# Nanobody edits against a Bacillales post-transcriptional regulator

The target was a post-transcriptional regulator from Bacillales, possibly a single domain of it.

Target sequence: MESEGKDQAELDKEFEAMCLSKAEEFRLLGYEYVTAQDIWECVSRNYGKEGTPALHRIVNDIYSLKVTTYMNYVTIAMYKGLK

Starting nanobody, numbered sequentially along the chain: AVQLQASGGGFVQPGGSLRLSCAASGFTIRLFTMGWFRQAPGKEREFVSYIASLSGSTYYADSVKGRFTISRDNSKNTVYLQMNSLRAEDTATYYCAKILYILYAESGAGADYWGQGTQVTVSS

Backbone model:
């Protein structure tokens, strides 16, 4: 039986769910206002310049995101937003 | 290189409709939040609408809610703004933008790249 592939909309929902889970992890560490969208923005920040990454790369990037990497991203975003 | 090319503007009578297009190159729109803004002469650029990355949740300024619809076609890497029931107050140059920080989307400060504008003129 041929392996079932997932369509892009289903994969996007899975990415969003993974990002929500990561946001919950960071909220438990005291970063109270982190959302799934914030996680995705952080993970995907360089995808446009590097091309669209493969599925396994996206999954790995979400899974392995460290809170210190996220906090650096937030600092840069706040700086750009205040300009 | 990132490019955003807005088109589809024109002259239209009140009550009429227009559909704007924003063709993107150099990045995949599905992965980012994309937005429409507008600027009338002598006014600050104001937020119109965005479509969020991935599954594409949409958000609208109160002034256009119910009349404008943002959408995208990921296969064409293009964002659209369907504008119905147009009013004179909708006259402006319309810009599409790649939004990096959704937290700042409504102010325009969160935008990473801006397209060239397309003129919409609503007049009797």
């Amino acid at each position: 039986m041929e392996s079932e592939g997932k369509d892009q909309a289903e994969l996007d929902k899975e990415f969003e769910a993974m990002c929500l889970s990561k946001a919950e992890e960071f909220r438990l560490l005291g970063y109270e206002y982190v959302t799934a969208q914030d996680i995705w923005e952080c993970v995907s920040r360089n995808y446009g310049k590097e091309g669209t990454p493969a599925l396994h790369r996206i999954v790995n990037d979400i899974y392995s995101l460290k809170v210190t990497t996220y906090m650096n991203y937030v600092t840069i975003a706040m700086y750009k937003g205040l300009k | 290189a990132v490019q955003l090319q807005a088109s589809g503007g024109g002259f239209v009578q009140p009550g009429g409709s227009l559909r704007l297009s924003c063709a993107a190159s150099g990045f995949t729109i599905r992965l980012f939040t994309m937005g429409w803004f507008r600027q009338a002469p002598g006014k600050e650029r104001e937020f119109v609408s965005y479509i969020a990355s991935l599954s594409g949740s949409t958000y609208y300024a109160d002034s256009v809610k119910g009349r404008f619809t943002i959408s995208r076609d990921n296969s064409k890497n293009t964002v659209y703004l369907q504008m119905n029931s147009l009013r004179a107050e909708d006259t402006a140059t319309y810009y599409c933008a790649k939004i990096l920080y959704i937290l700042y989307a409504e102010s325009g400060a969160g935008a990473d790249y801006w397209g060239q504008g397309t003129q919409v003129t609503v007049s009797s």

All structures and binding outcomes described here were computed, and none was measured.

## CDR3 and CDR2 side chains

The first variant, A109S, changed a CDR3 alanine that grazed target Lys80 and Gly81. Predicted binding was essentially unchanged, and alanine stayed. Serine made the same faint contacts, apparently finding no partner for its hydroxyl.

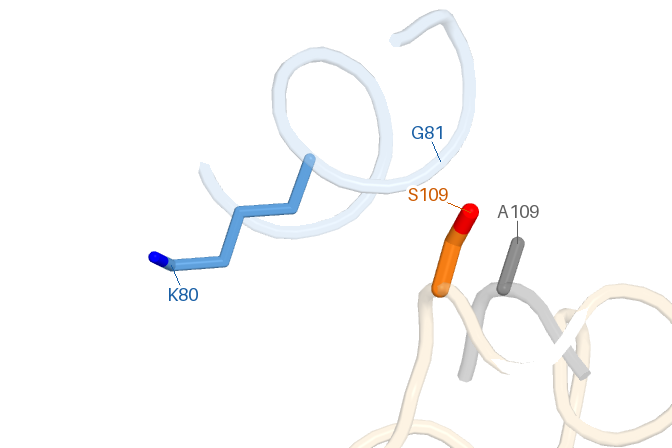
A109S beside target Lys80 and Gly81, with the old side chain gray, the new one orange and target residues blue. Here and below, any dashes link polar atoms that lie close in one sampled model; the text follows the consensus of the predictions, so the two can differ.

L103R replaced a CDR3 leucine that had no steady contact with the target. The variant came out ahead in the prediction and became the best design so far. Arg103 formed a salt bridge with target Asp38 and a hydrogen bond to the backbone of target Tyr33. Its length and charge probably recruited polar partners that leucine could not use.

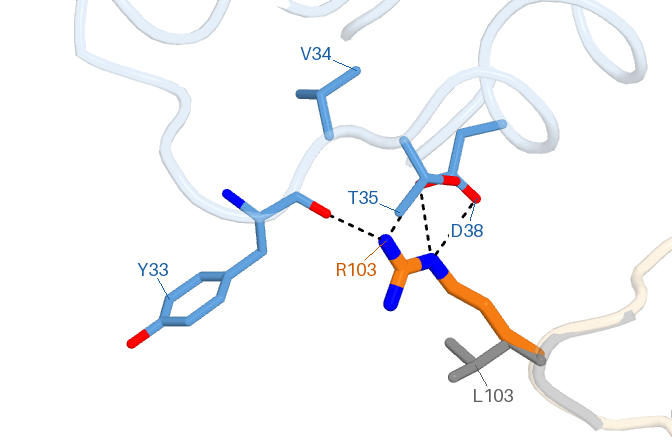
L103R with target Tyr33, Val34, Thr35 and Asp38.

In CDR2, L54V shortened a leucine that lay against target Asp12, Phe15, Glu16 and Trp40. This edit was predicted to weaken binding and was dropped. Valine reached only Glu16 and Trp40, and binder Ser55 lost its backbone hydrogen bond to Glu16, suggesting that the shorter side chain underfilled the site.

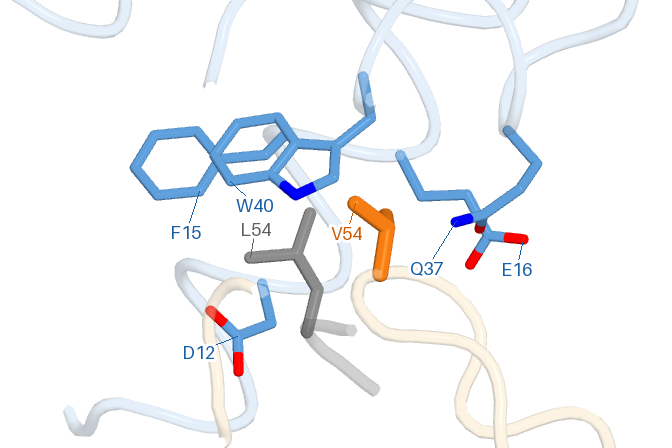
L54V with target Asp12, Phe15, Glu16 and Trp40.

A52R enlarged a CDR2 alanine that brushed target Gln37. It was predicted to strengthen binding and was carried forward with L103R. Arginine also only brushed Gln37, and binder Ser53 lost its hydrogen bond to that residue, so the contacts did not explain the gain.

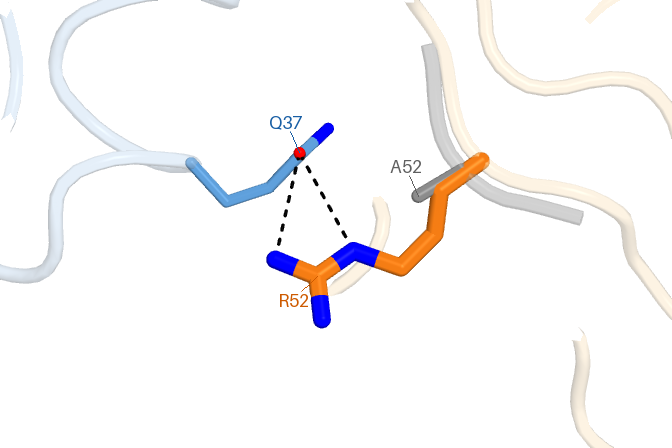
A52R beside target Gln37.

## Around target Trp40 and Gly81

T28I and L31D were made together in CDR1. Thr28 had hydrogen-bonded to target Thr52, while Leu31 had rested on target Trp40 and Tyr47 and made a backbone hydrogen bond to Trp40. The variant came out far behind in the prediction and was discarded. It could not be placed reliably on the target. A charge against the aromatic patch may have been costly, but the two edits were not separated.

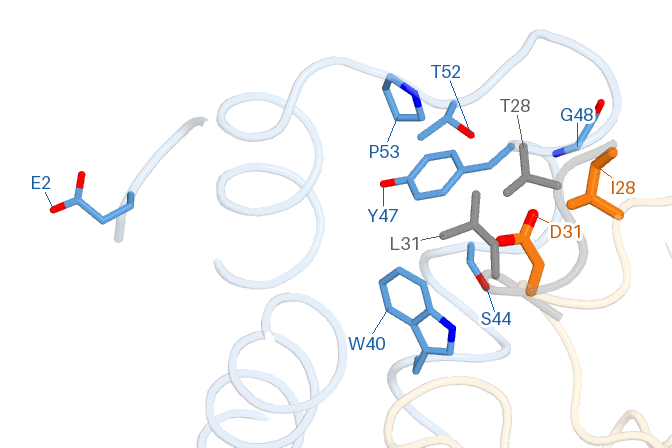
T28I and L31D with target Trp40, Tyr47 and Thr52.

A111I altered a CDR3 alanine with no lasting target contact. The edit was predicted to weaken binding and was not kept. Isoleucine only skimmed target Lys80 and Gly81. Binder Phe32 and Leu100 gained contacts, but binder Ser53, Leu54 and Tyr101 lost theirs with target Trp40, Phe15 and Lys80, respectively, perhaps an unfavorable trade.

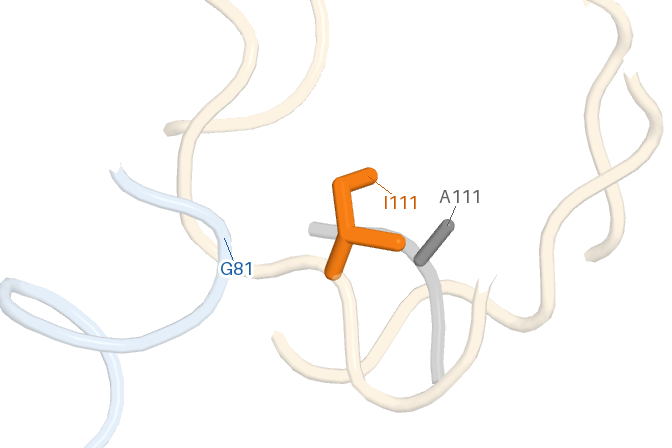
A111I beside target Gly81.

Y104P replaced a CDR3 tyrosine that covered target Ala77, Met78 and Gly81. It was predicted to weaken binding greatly, so tyrosine stayed. Proline made only faint contacts, and binder Thr28, Thr33 and Ile102 lost interactions too. Removing a large packing surface while constraining the backbone probably disturbed the loop's fit.

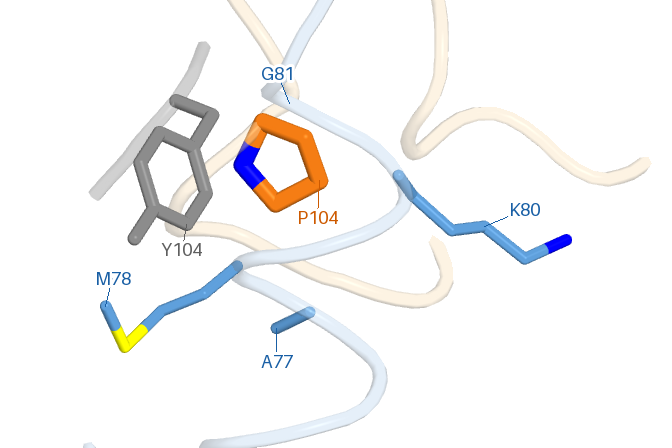
Y104P with target Ala77, Met78, Lys80 and Gly81.

A109K returned to binder Ala109, which by now sat against target Gly81. The variant came out level in the prediction and was not adopted. Lysine leaned on target Lys83 instead, apparently exchanging one peripheral contact for another.

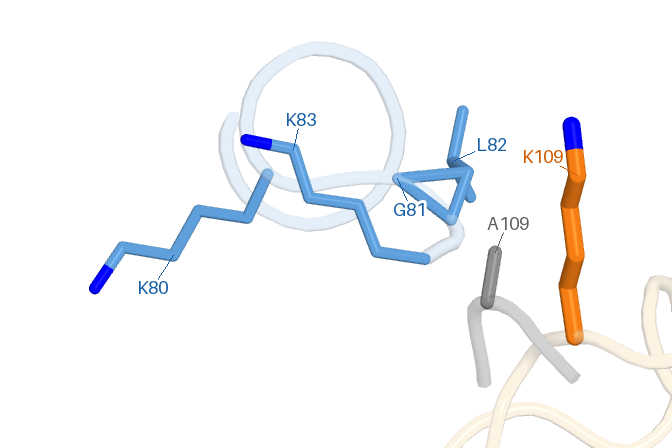
A109K with target Lys80, Gly81, Leu82 and Lys83.

## The CDR1 and CDR2 face

L31Y and F32L changed the binder leucine on target Trp40 and Tyr47 and the adjacent phenylalanine on target Gly48. The pair came out behind in the prediction and was set aside. Tyr31 extended its contacts to target Phe15, Ser44, Pro53 and Ile58, but Leu32 only grazed Ser44. The nanobody shifted, losing the hydrogen bonds from its Thr28 and Thr33, which may have outweighed the added packing.

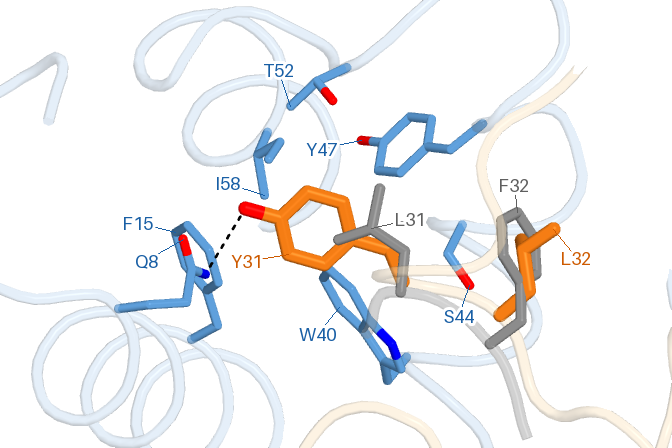
L31Y and F32L with target Phe15, Trp40, Ser44, Tyr47 and Ile58.

F27I replaced a CDR1 phenylalanine in light contact with target Gly48. Predicted binding hardly moved, and the best design so far stood. Isoleucine had no steady contact, and binder Phe32 also left Gly48, suggesting that packing there contributed little.

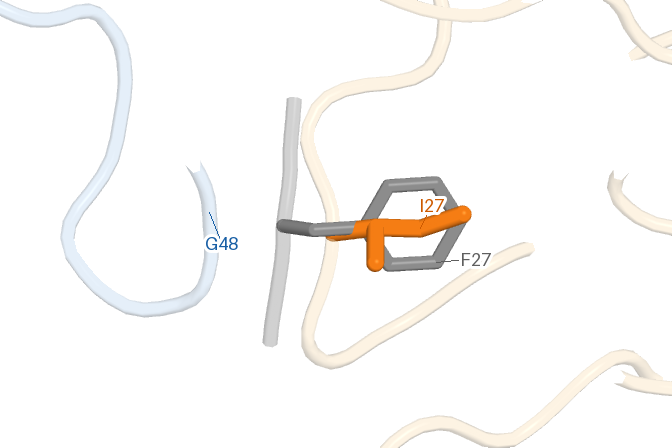
F27I beside target Gly48.

L54H put histidine in place of the CDR2 leucine spanning target Asp12, Phe15, Glu16 and Trp40. The variant fell far behind in the prediction and was dropped. Histidine hydrogen-bonded to Asp12 and Trp40 but gave up Phe15 and Glu16, while binder Thr33 and Ser55 lost hydrogen bonds. As with valine, the likely cost was losing leucine's fit against Phe15, which new polar bonds did not repay.

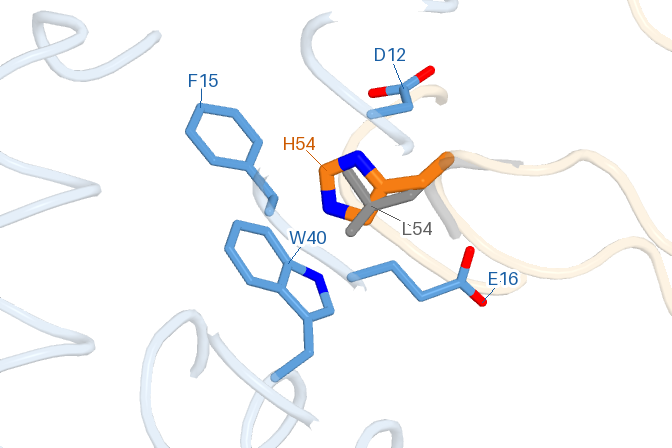
L54H with target Asp12, Phe15, Glu16 and Trp40.

R30F and R52Y made two binder arginines aromatic. Arg30 had formed salt bridges with target Glu2 and Asp12 and touched target Gln8, whereas Arg52 had only brushed target Gln37. Together the edits were predicted to weaken binding sharply, and neither was kept. No dependable binding arrangement emerged. Lost charge pairing was a plausible cause, although either edit could have been responsible.

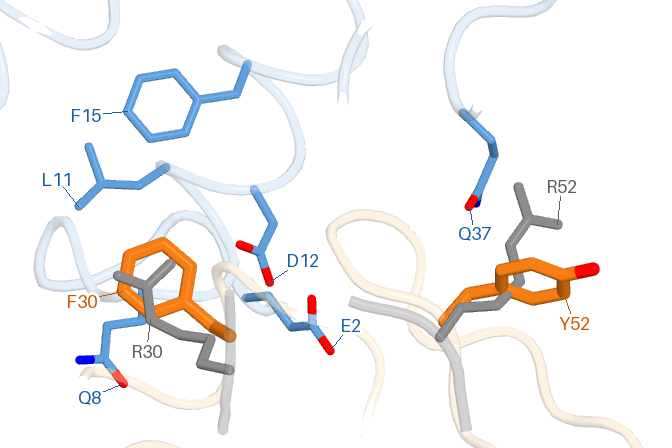
R30F and R52Y with target Glu2, Gln8, Asp12 and Gln37.

L54N and L100F changed the CDR2 leucine against target Phe15 and Trp40 and a CDR3 leucine that skimmed target Glu41, Arg45 and Tyr73. This variant came out far behind in the prediction, and both leucines stayed. Its position on the target was uncertain. A small polar residue at position 54 would fit the earlier losses there, but L100F may also have contributed.

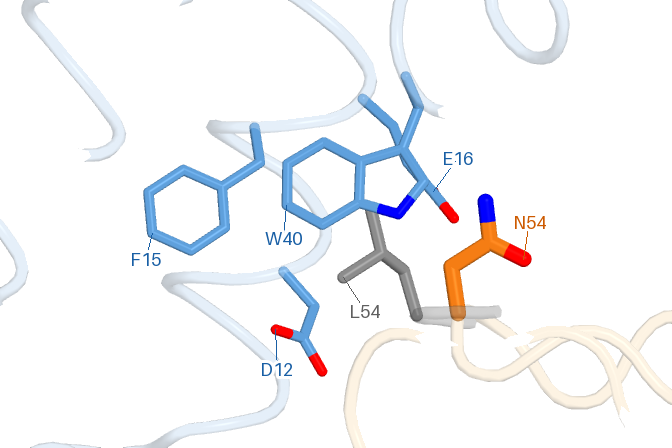
L54N, laid onto the earlier design's pose, with target Asp12, Phe15, Glu16 and Trp40.

## Around target Gln37, Glu41 and the C-terminal helix

I102T and Y104I were combined in CDR3. Ile102 had contacted target Gln37 and Glu41, with a backbone hydrogen bond to the latter, and Tyr104 had covered target Ala77, Met78 and Gly81. The pair was predicted to strengthen binding, and both edits joined the best design so far. Thr102 kept the backbone bond and added a side-chain hydrogen bond to Glu41, while Ile104 settled against target Met78, Gly81 and Leu82. Binder Leu100 gained a backbone hydrogen bond to target Tyr73, though binder Tyr101 and Ala109 lost some packing. A hydroxyl facing a carboxylate and an aliphatic group facing nonpolar residues were both plausible benefits, but neither could be credited alone.

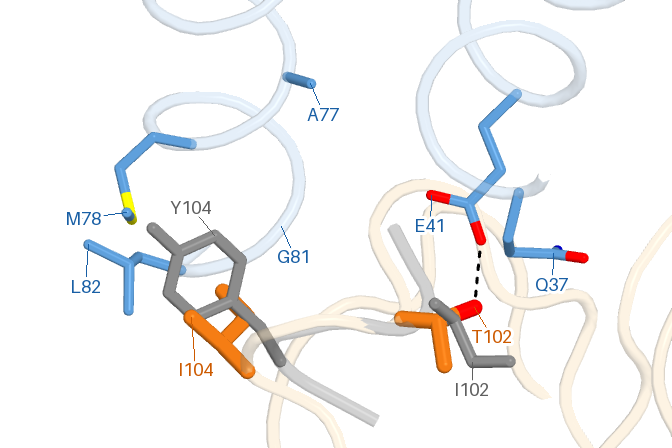
I102T and Y104I with target Gln37, Glu41, Met78, Gly81 and Leu82.

T33S and A105V changed a CDR1 threonine that hydrogen-bonded to target Gln37 and a CDR3 alanine without steady contact. The prediction was about even, and neither edit was retained. Ser33 only grazed target Gln37 and Glu41, Val105 found no partner, and binder Ser53 lost its bond to target Trp40. New packing by binder Thr102 and Ala109 may have compensated.

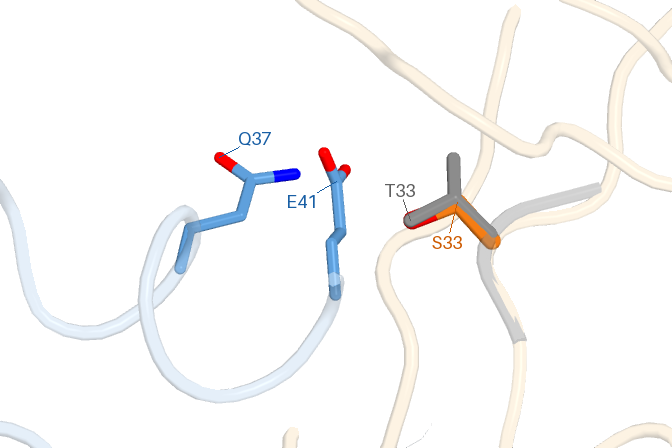
T33S with target Gln37 and Glu41.

T102G removed the side chain of binder Thr102, which held target Glu41 through both backbone and hydroxyl. The variant came out behind in the prediction, so threonine stayed. Glycine kept only the backbone bond, and binder Phe32, Thr33 and Ile104 lost contacts. The missing hydroxyl, a more flexible loop, or both could have accounted for this.

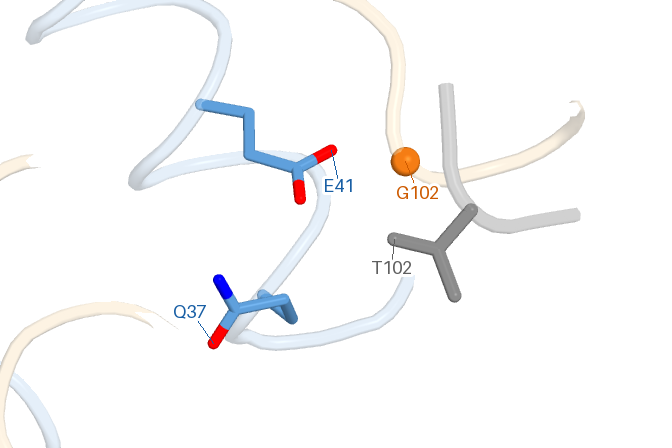
T102G with target Gln37 and Glu41.

T28P and S53A altered binder Thr28, by then only lightly touching target Thr52, and binder Ser53, which hydrogen-bonded to target Trp40. Predicted binding remained much the same, and the pair was not adopted. Both new residues made only glancing contacts, and binder Thr33 lost its bond to target Gln37. The Ser53 hydroxyl thus appeared dispensable in this setting.

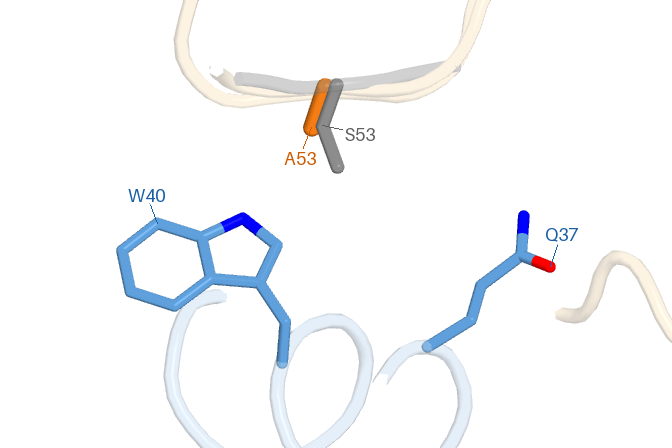
S53A with target Gln37 and Trp40.

T33S was then made alone, again replacing the threonine bonded to target Gln37. It was predicted to weaken binding and was dropped. Serine lost that bond, and binder Phe32, Leu100 and Ile104 lost packing against target Ser44, Lys80 and Leu82, respectively. Because other variants had lost the Gln37 bond without penalty, this wider loosening was the likelier cause.

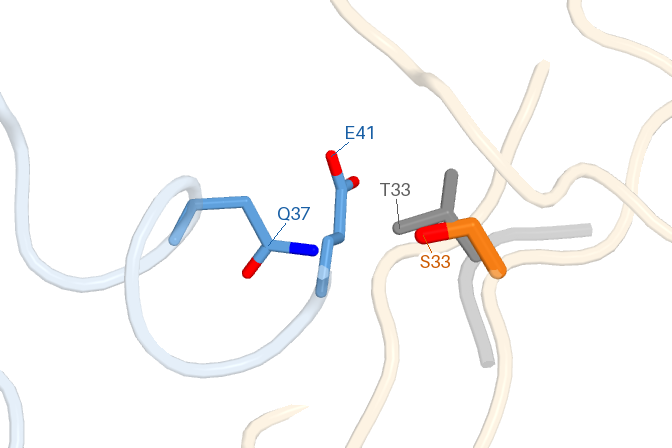
T33S alone, with target Gln37 and Glu41.

T28P and A111I changed two binder residues with only faint contacts, Thr28 to target Thr52 and Ala111 to target Lys80 and Gly81. The variant came out level in the prediction and was not kept. Pro28 brushed target Gly48, while Ile111 lay against Gly81 and formed a hydrogen bond between their backbones. Gains there and at binder Thr33, Leu100 and Tyr101 may have been offset by CDR2 losses at target Phe15, Glu16 and Trp40. The difference from A111I alone could have reflected either T28P or the intervening CDR3 edits.

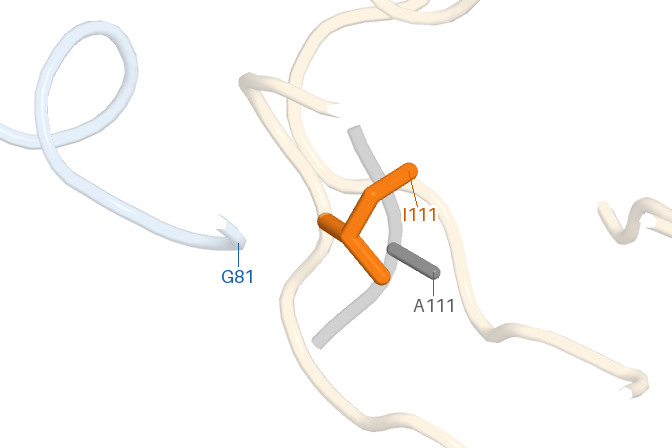
A111I next to target Gly81.

## The whole interface

The best design overall carried A52R, I102T, L103R and Y104I. It came out far ahead of the starting nanobody in the prediction, with a confidently modelled interface.

Final sequence: AVQLQASGGGFVQPGGSLRLSCAASGFTIRLFTMGWFRQAPGKEREFVSYIRSLSGSTYYADSVKGRFTISRDNSKNTVYLQMNSLRAEDTATYYCAKILYTRIAESGAGADYWGQGTQVTVSS

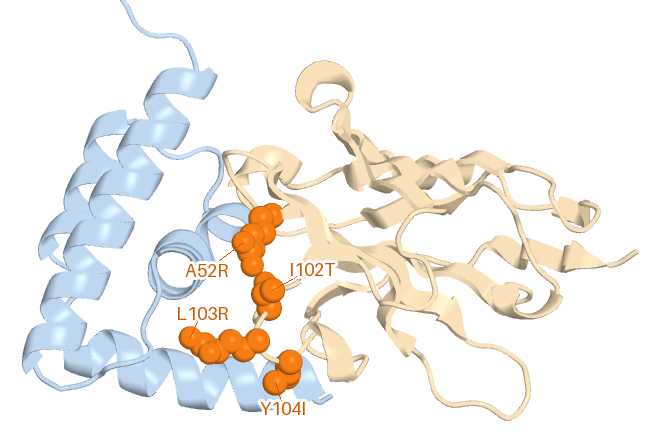
The final complex, with the target pale blue, the binder pale orange and side chains that differ from the start as orange spheres.

In CDR1 and CDR2, the predictions favored leucines against the target's aromatic residues: binder Leu31 on Trp40 and Tyr47, and binder Leu54 on Phe15 and Trp40. Polar contacts surrounded them, from binder Arg30 to target Asp12, binder Ser55 to target Glu16 and binder Thr33 to target Gln37. Arginine was preferred to alanine at binder position 52, for unclear reasons.

In CDR3, they favored Arg103 paired with target Asp38 and, as a pair, a hydroxyl at position 102 for target Glu41 and an aliphatic side chain at 104 for target Met78 and Leu82. Binder Leu100 and Tyr101 completed the packing around target Ala77.

The predictions disfavored shorter or polar residues at binder position 54, glycine at 102, proline at 104 and, on its own, serine at 33. Paired edits that removed binder Arg30 or Leu31 also fell behind, and the edits tried at positions 27, 28, 109 and 111 brought no gain. Extra contacts generally did not improve predicted binding when established ones around target Phe15 and Trp40 were lost in exchange.